Q: The target is a bacterial acylphosphatase: MTRRFVVAGHVQGVGFRWYAARHARGLGLAGYARNLDDGRVEVLAAGDDVATLERFEVLLRAGPTAARVRSVAREDRQDDPHESMRSFDIR

The starting antibody Fv, numbered sequentially along each chain, is: VH: EVQLVQSGAEVKKPGSSVKVSCKASGGTIILAAISWVRQAPGQGLEWMGGILPLLDKANYAQKFQGRVTITADESTSTAYMELSSLRSEDTAVYYCARLDLIVTLDISWGQGTLVTVSS VL: NFMLTQPHSVSESPGKTVTISCTRSSGSIDDGFVYWYQQRPGSAPTTVIYRDNERPSGVPDRFSGSIDSSSNSASLTISGLKTEDEADYYCQSFGDGPTYMVFGGGTKLTVL

Folding the sequences together gives this model.
Amino acid sequence: MTRRFVVAGHVQGVGFRWYAARHARGLGLAGYARNLDDGRVEVLAAGDDVATLERFEVLLRAGPTAARVRSVAREDRQDDPHESMRSFDIR
Amino acid sequence: EVQLVQSGAEVKKPGSSVKVSCKASGGTIILAAISWVRQAPGQGLEWMGGILPLLDKANYAQKFQGRVTITADESTSTAYMELSSLRSEDTAVYYCARLDLIVTLDISWGQGTLVTVSS
Amino acid sequence: NFMLTQPHSVSESPGKTVTISCTRSSGSIDDGFVYWYQQRPGSAPTTVIYRDNERPSGVPDRFSGSIDSSSNSASLTISGLKTEDEADYYCQSFGDGPTYMVFGGGTKLTVL
């Protein structure tokens, strides 16, 4: 199961992508986090368990200390990146 | 629909401590933010602190730092707030509030717990 | 950190419309979602608006919320006022993180 999250707020230049990667790796999720040109952060996460993805979403809403997360928009994805993504990368 | 049920009213002496519980029924606290808010007689709502149970991470208002401890027990779906070194100005109704972080993003309130501090 | 400022009291006649303002002192009102609570005497607060302009189930559509970025404020509008709307109303936004609630001072609505 793959979910795309778009995180808005004061979320770039505050260690957000590293924070997302650290938690995703601890949860066994594959995917990536990257900055968008409009100041948001895109996070793609893939795992086998909806409960794990929900725990990850809570962590994204909390954010690292320096961030101010206003919103997390969630989108379910139909493609399964598990075979193409075996780790969680910062892009 | 998640309901929050708080422990009953308490009468306390100055210098003692109080521990108020907040049990979520019909839902879990692990995917929520739990905040504690008090209201002194005739006064507004005052944030005391809160917890993210998933992270076991509590944050406190500066005014209460060192006197308040907020904890959560995922296995019983219960959050706790303990306020120590009580004084008469701590007489208030204490509320828990639950922000759902996944589905509704709405806030539910407990019924409130009156704590009276008197000699 | 920031404060939220509300008028201390407002009053209006049944059937009329009131608007209660909530002005943010520093930073942008857009940095966090705004919630509105109704509190009757002796009762717990109840949510009447969440996430700026959403209504919980059971809240009449005569309650509405809005954001004005230019004045750095949020507003609660109650149309078709009923005597049962007489209560205290609080706005609330978030500081750092989802547990950190910042409340306005509250507004006493009197329906005359």

A: All structures and binding effects here come from computation, not measurement.

Q: Heavy Leu31 rests against the target's helical Glu54, Arg55 and Val58. What does Leu31Tyr do?

A: It is predicted to weaken binding greatly. No reliable pose emerges, so crowding by the larger ring is only a guess.

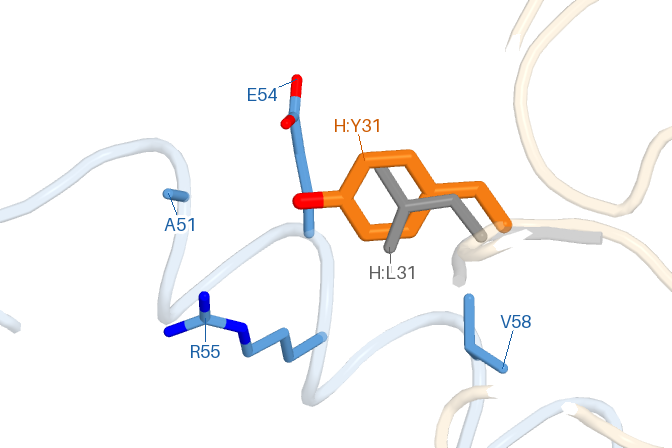
Heavy Leu31Tyr near target Glu54, Arg55 and Val58, with the old side chain gray, the new one orange and the target blue. Only one of the repeated predictions is pictured each time, with dashes for its possible hydrogen bonds; some don't hold up in repeat predictions, and the text doesn't count them.

Q: Light Asp30 makes a backbone hydrogen bond to target Arg70. What about Asp30Thr?

A: Predicted affinity hardly moves, and the starting design stays. The bond persists, probably because it needs no acidic side chain.

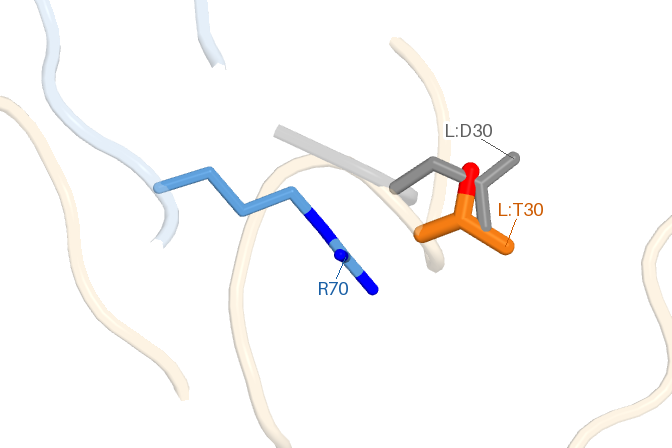
Light Asp30Thr beside target Arg70.

Q: Heavy Leu55 lies against target Leu59, and light Gly32 grazes target Arg70. How does heavy Leu55Thr with light Gly32Asp fare?

A: The pair is predicted to strengthen binding, making this the best design so far. Thr55 only brushes Leu59, while Asp32 forms a salt bridge with target Arg68. That charge pairing may help, though neither replacement is tested alone.

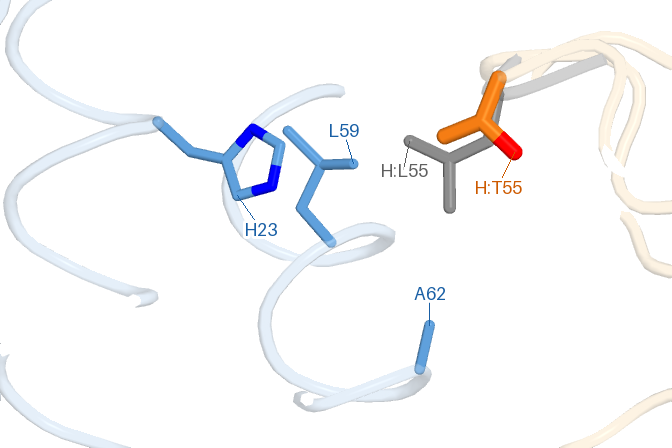
Heavy Leu55Thr near target Leu59 and Ala62.

Q: Light Asp31 just reaches target Arg68 and Arg70. What if Asp31Ile is added?

A: Predicted binding is about the same, so it is not kept. Isoleucine makes equally faint contact, suggesting the position contributes little in this design.

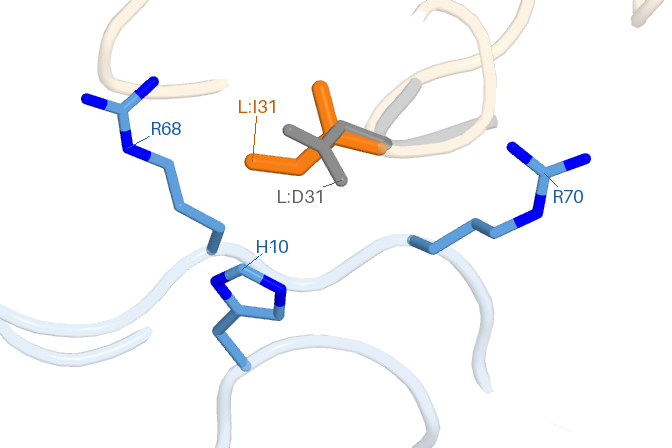
Light Asp31Ile near target Arg68 and Arg70.

Q: Light Asp32 and Asp52 form salt bridges with target Arg68 and Arg70, respectively. What about Asp32Glu with Asp52Glu?

A: Predicted affinity falls. Glu52 keeps its bridge, but Glu32 merely skims target Arg68, Val69 and Arg70. The longer acid may fit poorly at 32, although both replacements could contribute.

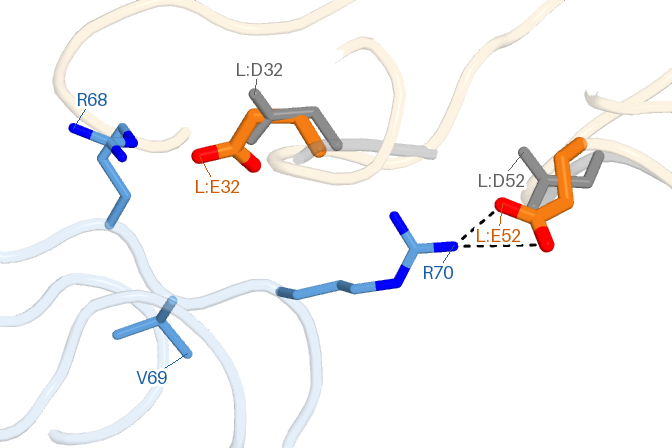
Light Asp32Glu and Asp52Glu with target Arg68, Val69 and Arg70.

Q: Heavy Ile102 contacts target Glu54, Glu57 and Val58, with a backbone hydrogen bond to Arg74. What follows from Ile102Lys?

A: It is predicted to destabilize the complex. Lysine trades those contacts for a backbone hydrogen bond to target Arg61. Heavy Leu31 also loses Glu54, and heavy Leu101 and Leu105 lose their packing against Arg61. Despite the nearby acids, this spot seems to need a nonpolar side chain.

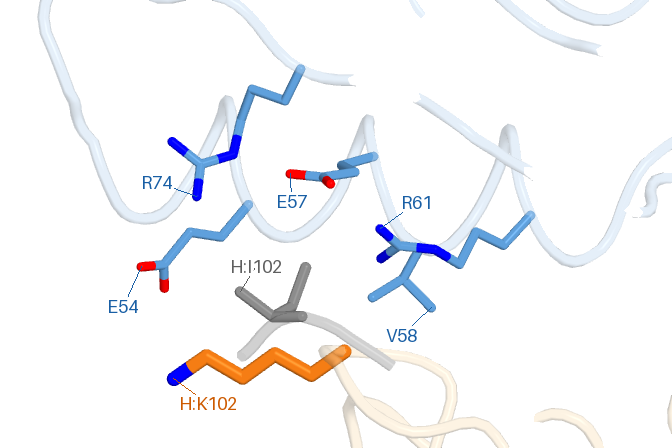
Heavy Ile102Lys among target Glu54, Glu57, Val58, Arg61 and Arg74.

Q: Light Asp96 has a salt bridge to target Arg68. What does Asp96Gly do?

A: Predicted affinity rises, and the replacement is carried forward. Glycine scarcely touches Arg68, so the contacts do not explain the gain. Added freedom in the loop's backbone is one possibility.

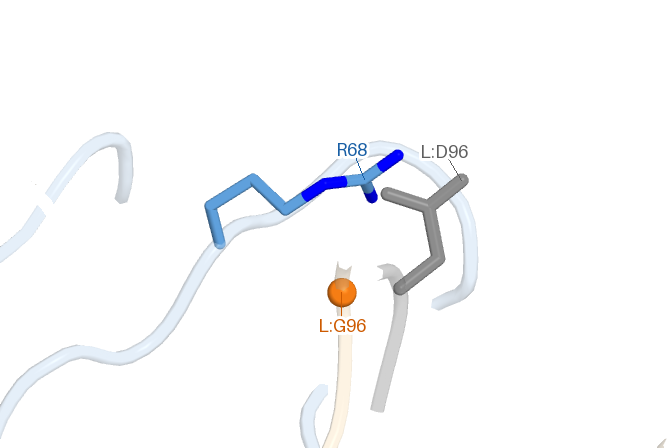
Light Asp96Gly beside target Arg68.

Q: Light Asp32 now only grazes target Val69 and Arg70, while heavy Leu31 still meets Glu54, Arg55 and Val58. What about heavy Leu31Gly with light Asp32Glu?

A: This design is predicted to weaken binding sharply. Glu32 gains a backbone hydrogen bond to Arg70, but Gly31 barely reaches Val58, and heavy Ile102 loses target Glu57. Lost packing along the helix is a likely cause.

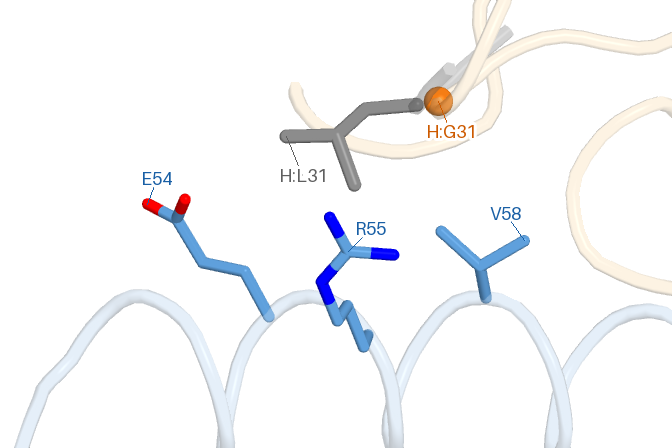
Heavy Leu31Gly near target Glu54, Arg55 and Val58.

Q: Heavy Leu31 and Ile102 both cover target Glu54 and Val58. How does Leu31His with Ile102Lys fare?

A: Predicted affinity falls steeply. His31 retains only Val58, and Lys102 again makes a backbone bond to target Arg61 as heavy Leu101 and Leu105 stop packing there. The polar replacements probably disrupt a shared hydrophobic patch.

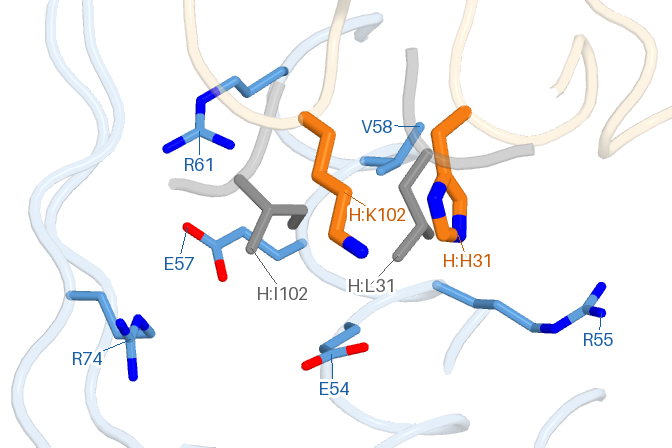
Heavy Leu31His and Ile102Lys near target Glu54, Val58 and Arg61.

Q: With heavy Leu31 on that helix and light Asp32 brushing target Val69 and Arg70, what do heavy Leu31Phe and light Asp32Gly do?

A: Together they are predicted to destabilize the complex greatly. Phe31 touches the same residues as leucine, and Gly32 makes a backbone hydrogen bond to Arg70, so the contacts leave the loss unexplained.

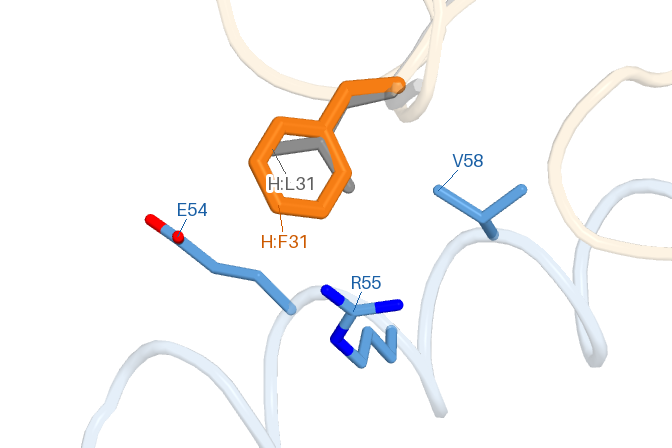
Heavy Leu31Phe beside target Glu54, Arg55 and Val58.

Q: Heavy Lys57 grazes target Thr65, and light Phe33 leans on target Arg70. What about heavy Lys57Tyr with light Phe33Thr?

A: Predicted binding is far weaker. The modelled pose is too uncertain to show new contacts, and neither replacement can be singled out.

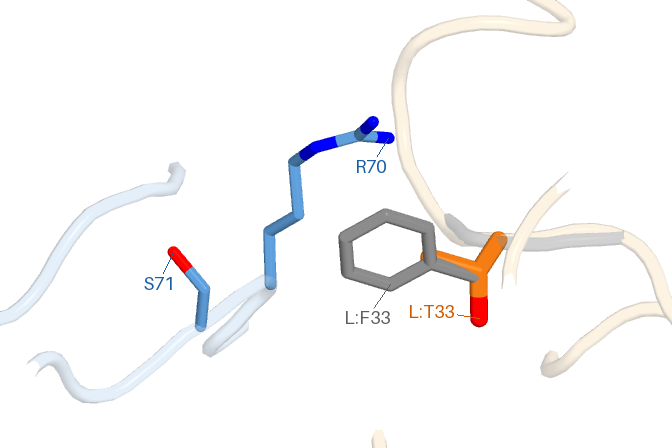
Light Phe33Thr laid onto the earlier design's pose, near target Arg70 and Ser71.

Q: Heavy Thr55 makes slight contact with target Leu59. What happens with Thr55Phe?

A: Predicted affinity falls a long way. The ring settles against target Leu59 and Ala62, but light Pro98 loses Ala62. The added bulk may displace a neighbouring loop.

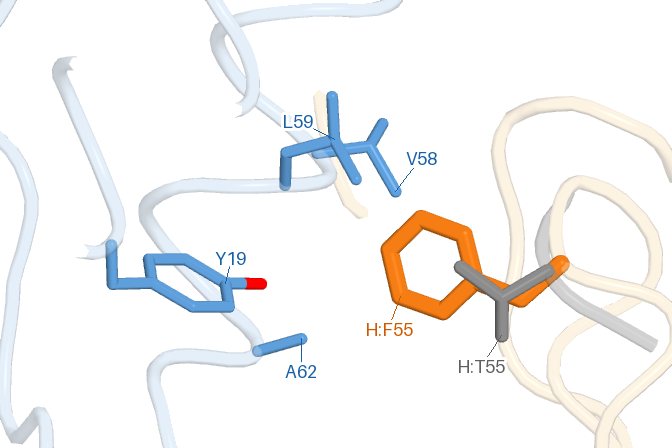
Heavy Thr55Phe near target Tyr19, Leu59 and Ala62.

Q: What does heavy Leu31Phe do alone, where leucine meets target Glu54, Arg55 and Val58?

A: It is predicted to weaken binding. The ring keeps Glu54 and Arg55 but misses Val58, suggesting leucine's shape fits better. The loss is smaller than with light Asp32Gly added, so that aspartate appears useful even when its contacts look faint.

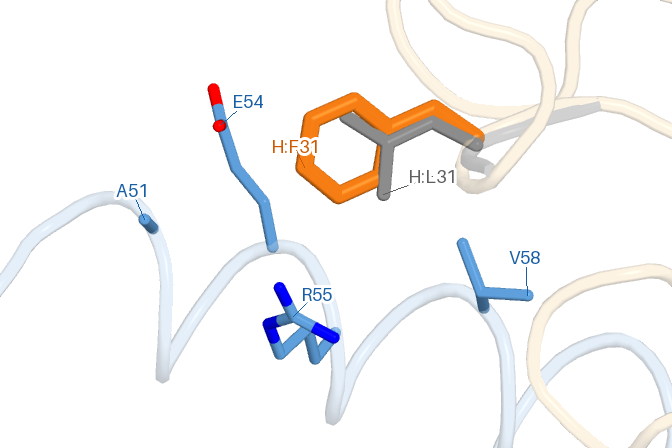
Heavy Leu31Phe with target Ala51, Glu54, Arg55 and Val58.

Q: Heavy Leu52 also sits against target Val58. What about Leu52His?

A: The replacement is predicted to destabilize the complex severely. There is no dependable pose, but a polar ring plausibly makes a poor partner for valine.

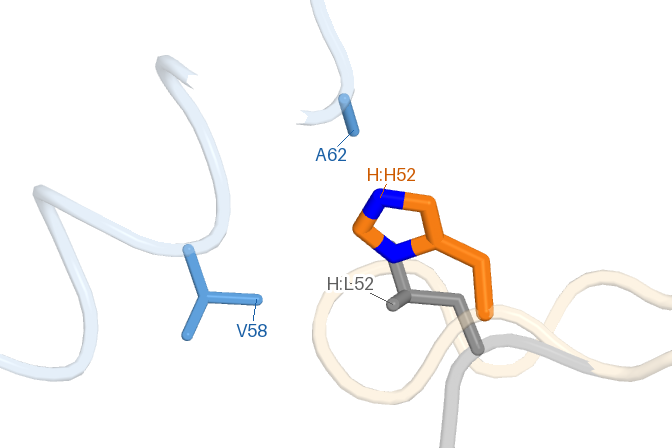
Heavy Leu52His laid onto the earlier design's pose, near target Val58 and Ala62.

Q: Light Gly97 has no consistent contact with the target. What does Gly97Lys do?

A: It is predicted to stabilize the complex, giving a new best design so far. Lysine hydrogen-bonds to the backbone of target Ala62, Pro64 and Ala67 and lies against Thr65. Its amino group probably suits the carbonyl oxygens exposed where the helix ends. Light Asp31 also gains a salt bridge to target Arg68.

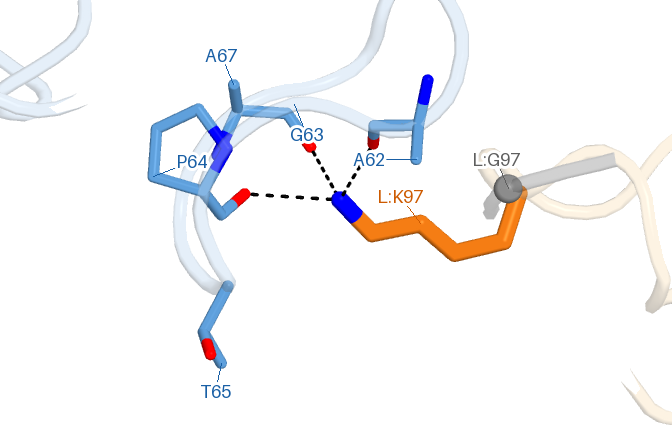
Light Gly97Lys among target Ala62, Pro64, Thr65 and Ala67.

Q: And light Lys97Val, replacing the lysine that bonds to that backbone?

A: Predicted affinity falls. Valine only brushes target Ala62, and light Asp31 loses its bridge. Lysine's reach and charged tip seem to matter more than simply filling the position.

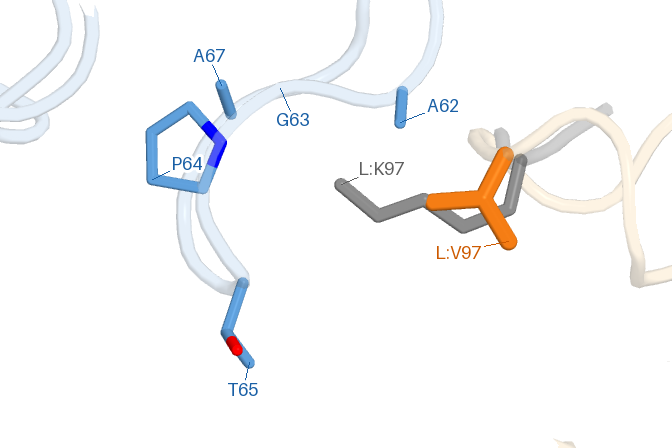
Light Lys97Val near target Ala62, Pro64, Thr65 and Ala67.

Q: Heavy Leu52 contacts target Val58, and light Asp30 has its backbone bond to target Arg70. How does heavy Leu52Ile with light Asp30Ile fare?

A: The pair is predicted to weaken binding. Ile52 shifts to target Ala62, and Ile30 keeps the bond, but light Asp31 loses its bridge to target Arg68. Either the shift or the lost bridge could be responsible.

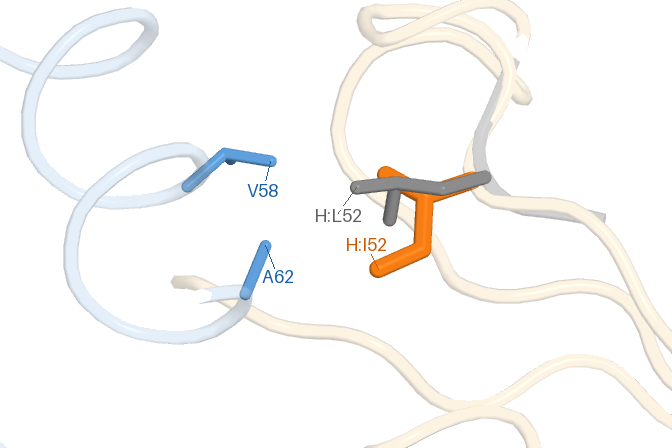
Heavy Leu52Ile near target Val58 and Ala62.

Q: Light Phe33 rests on target Arg70. What about Phe33Glu?

A: Predicted affinity is essentially unchanged, so phenylalanine stays. Glutamate forms a salt bridge with Arg70, and light Arg51 no longer sits close to the like-charged target Arg61. Losing light Asp31's bridge to target Arg68 may cancel those gains.

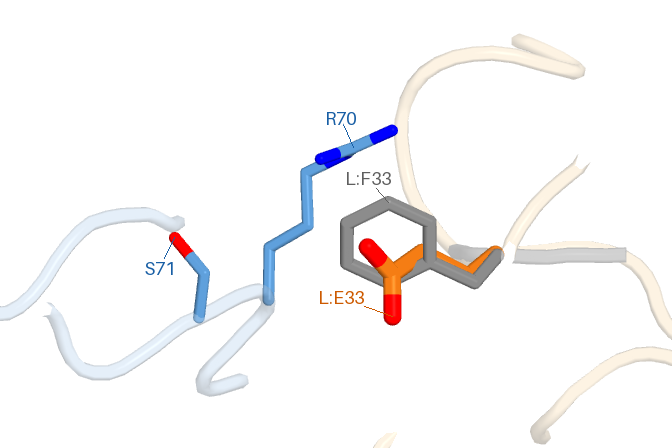
Light Phe33Glu beside target Arg70 and Ser71.

Q: Which design is best overall?

A: The one carrying heavy Leu55Thr and light Gly32Asp, Asp96Gly and Gly97Lys. It is predicted to bind far more strongly than the start, with a confidently modelled interface.

Its sequence is: VH: EVQLVQSGAEVKKPGSSVKVSCKASGGTIILAAISWVRQAPGQGLEWMGGILPLTDKANYAQKFQGRVTITADESTSTAYMELSSLRSEDTAVYYCARLDLIVTLDISWGQGTLVTVSS VL: NFMLTQPHSVSESPGKTVTISCTRSSGSIDDDFVYWYQQRPGSAPTTVIYRDNERPSGVPDRFSGSIDSSSNSASLTISGLKTEDEADYYCQSFGGKPTYMVFGGGTKLTVL

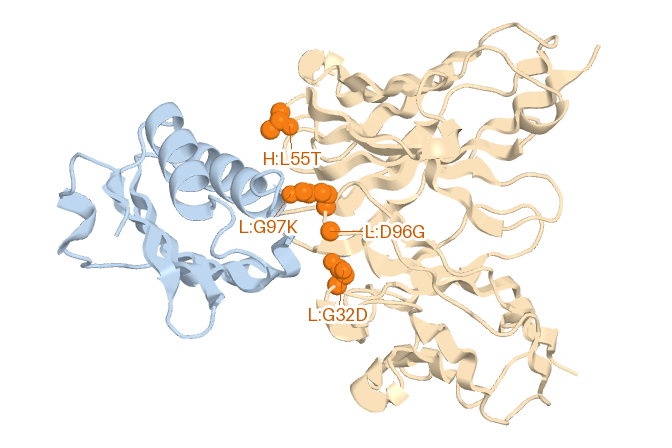
The whole final complex, with the target pale blue, the binder pale orange and side chains that differ from the start as orange spheres.

Q: What does this target want from a binder?

A: The predictions favor aliphatic side chains over the target helix around Val58 and Arg61: heavy Leu31, Leu52, Leu54, Leu101, Ile102 and Leu105. At the helix's end they favor lysine at light 97, reaching the target backbone, with glycine at light 96.

Along the target strand, they favor acids facing the arginines. Light Asp31 and Asp32 pair with Arg68, and light Asp52 with Arg70, which accepts either phenylalanine or glutamate at light 33. Light 30 bonds through the backbone and tolerates threonine.

They argue against rings or glycine at heavy 31, histidine at heavy 52, phenylalanine at heavy 55, lysine at heavy 102 and valine at light 97. Lengthening the acid at light 32 also looks unfavorable, though that evidence comes only from paired replacements.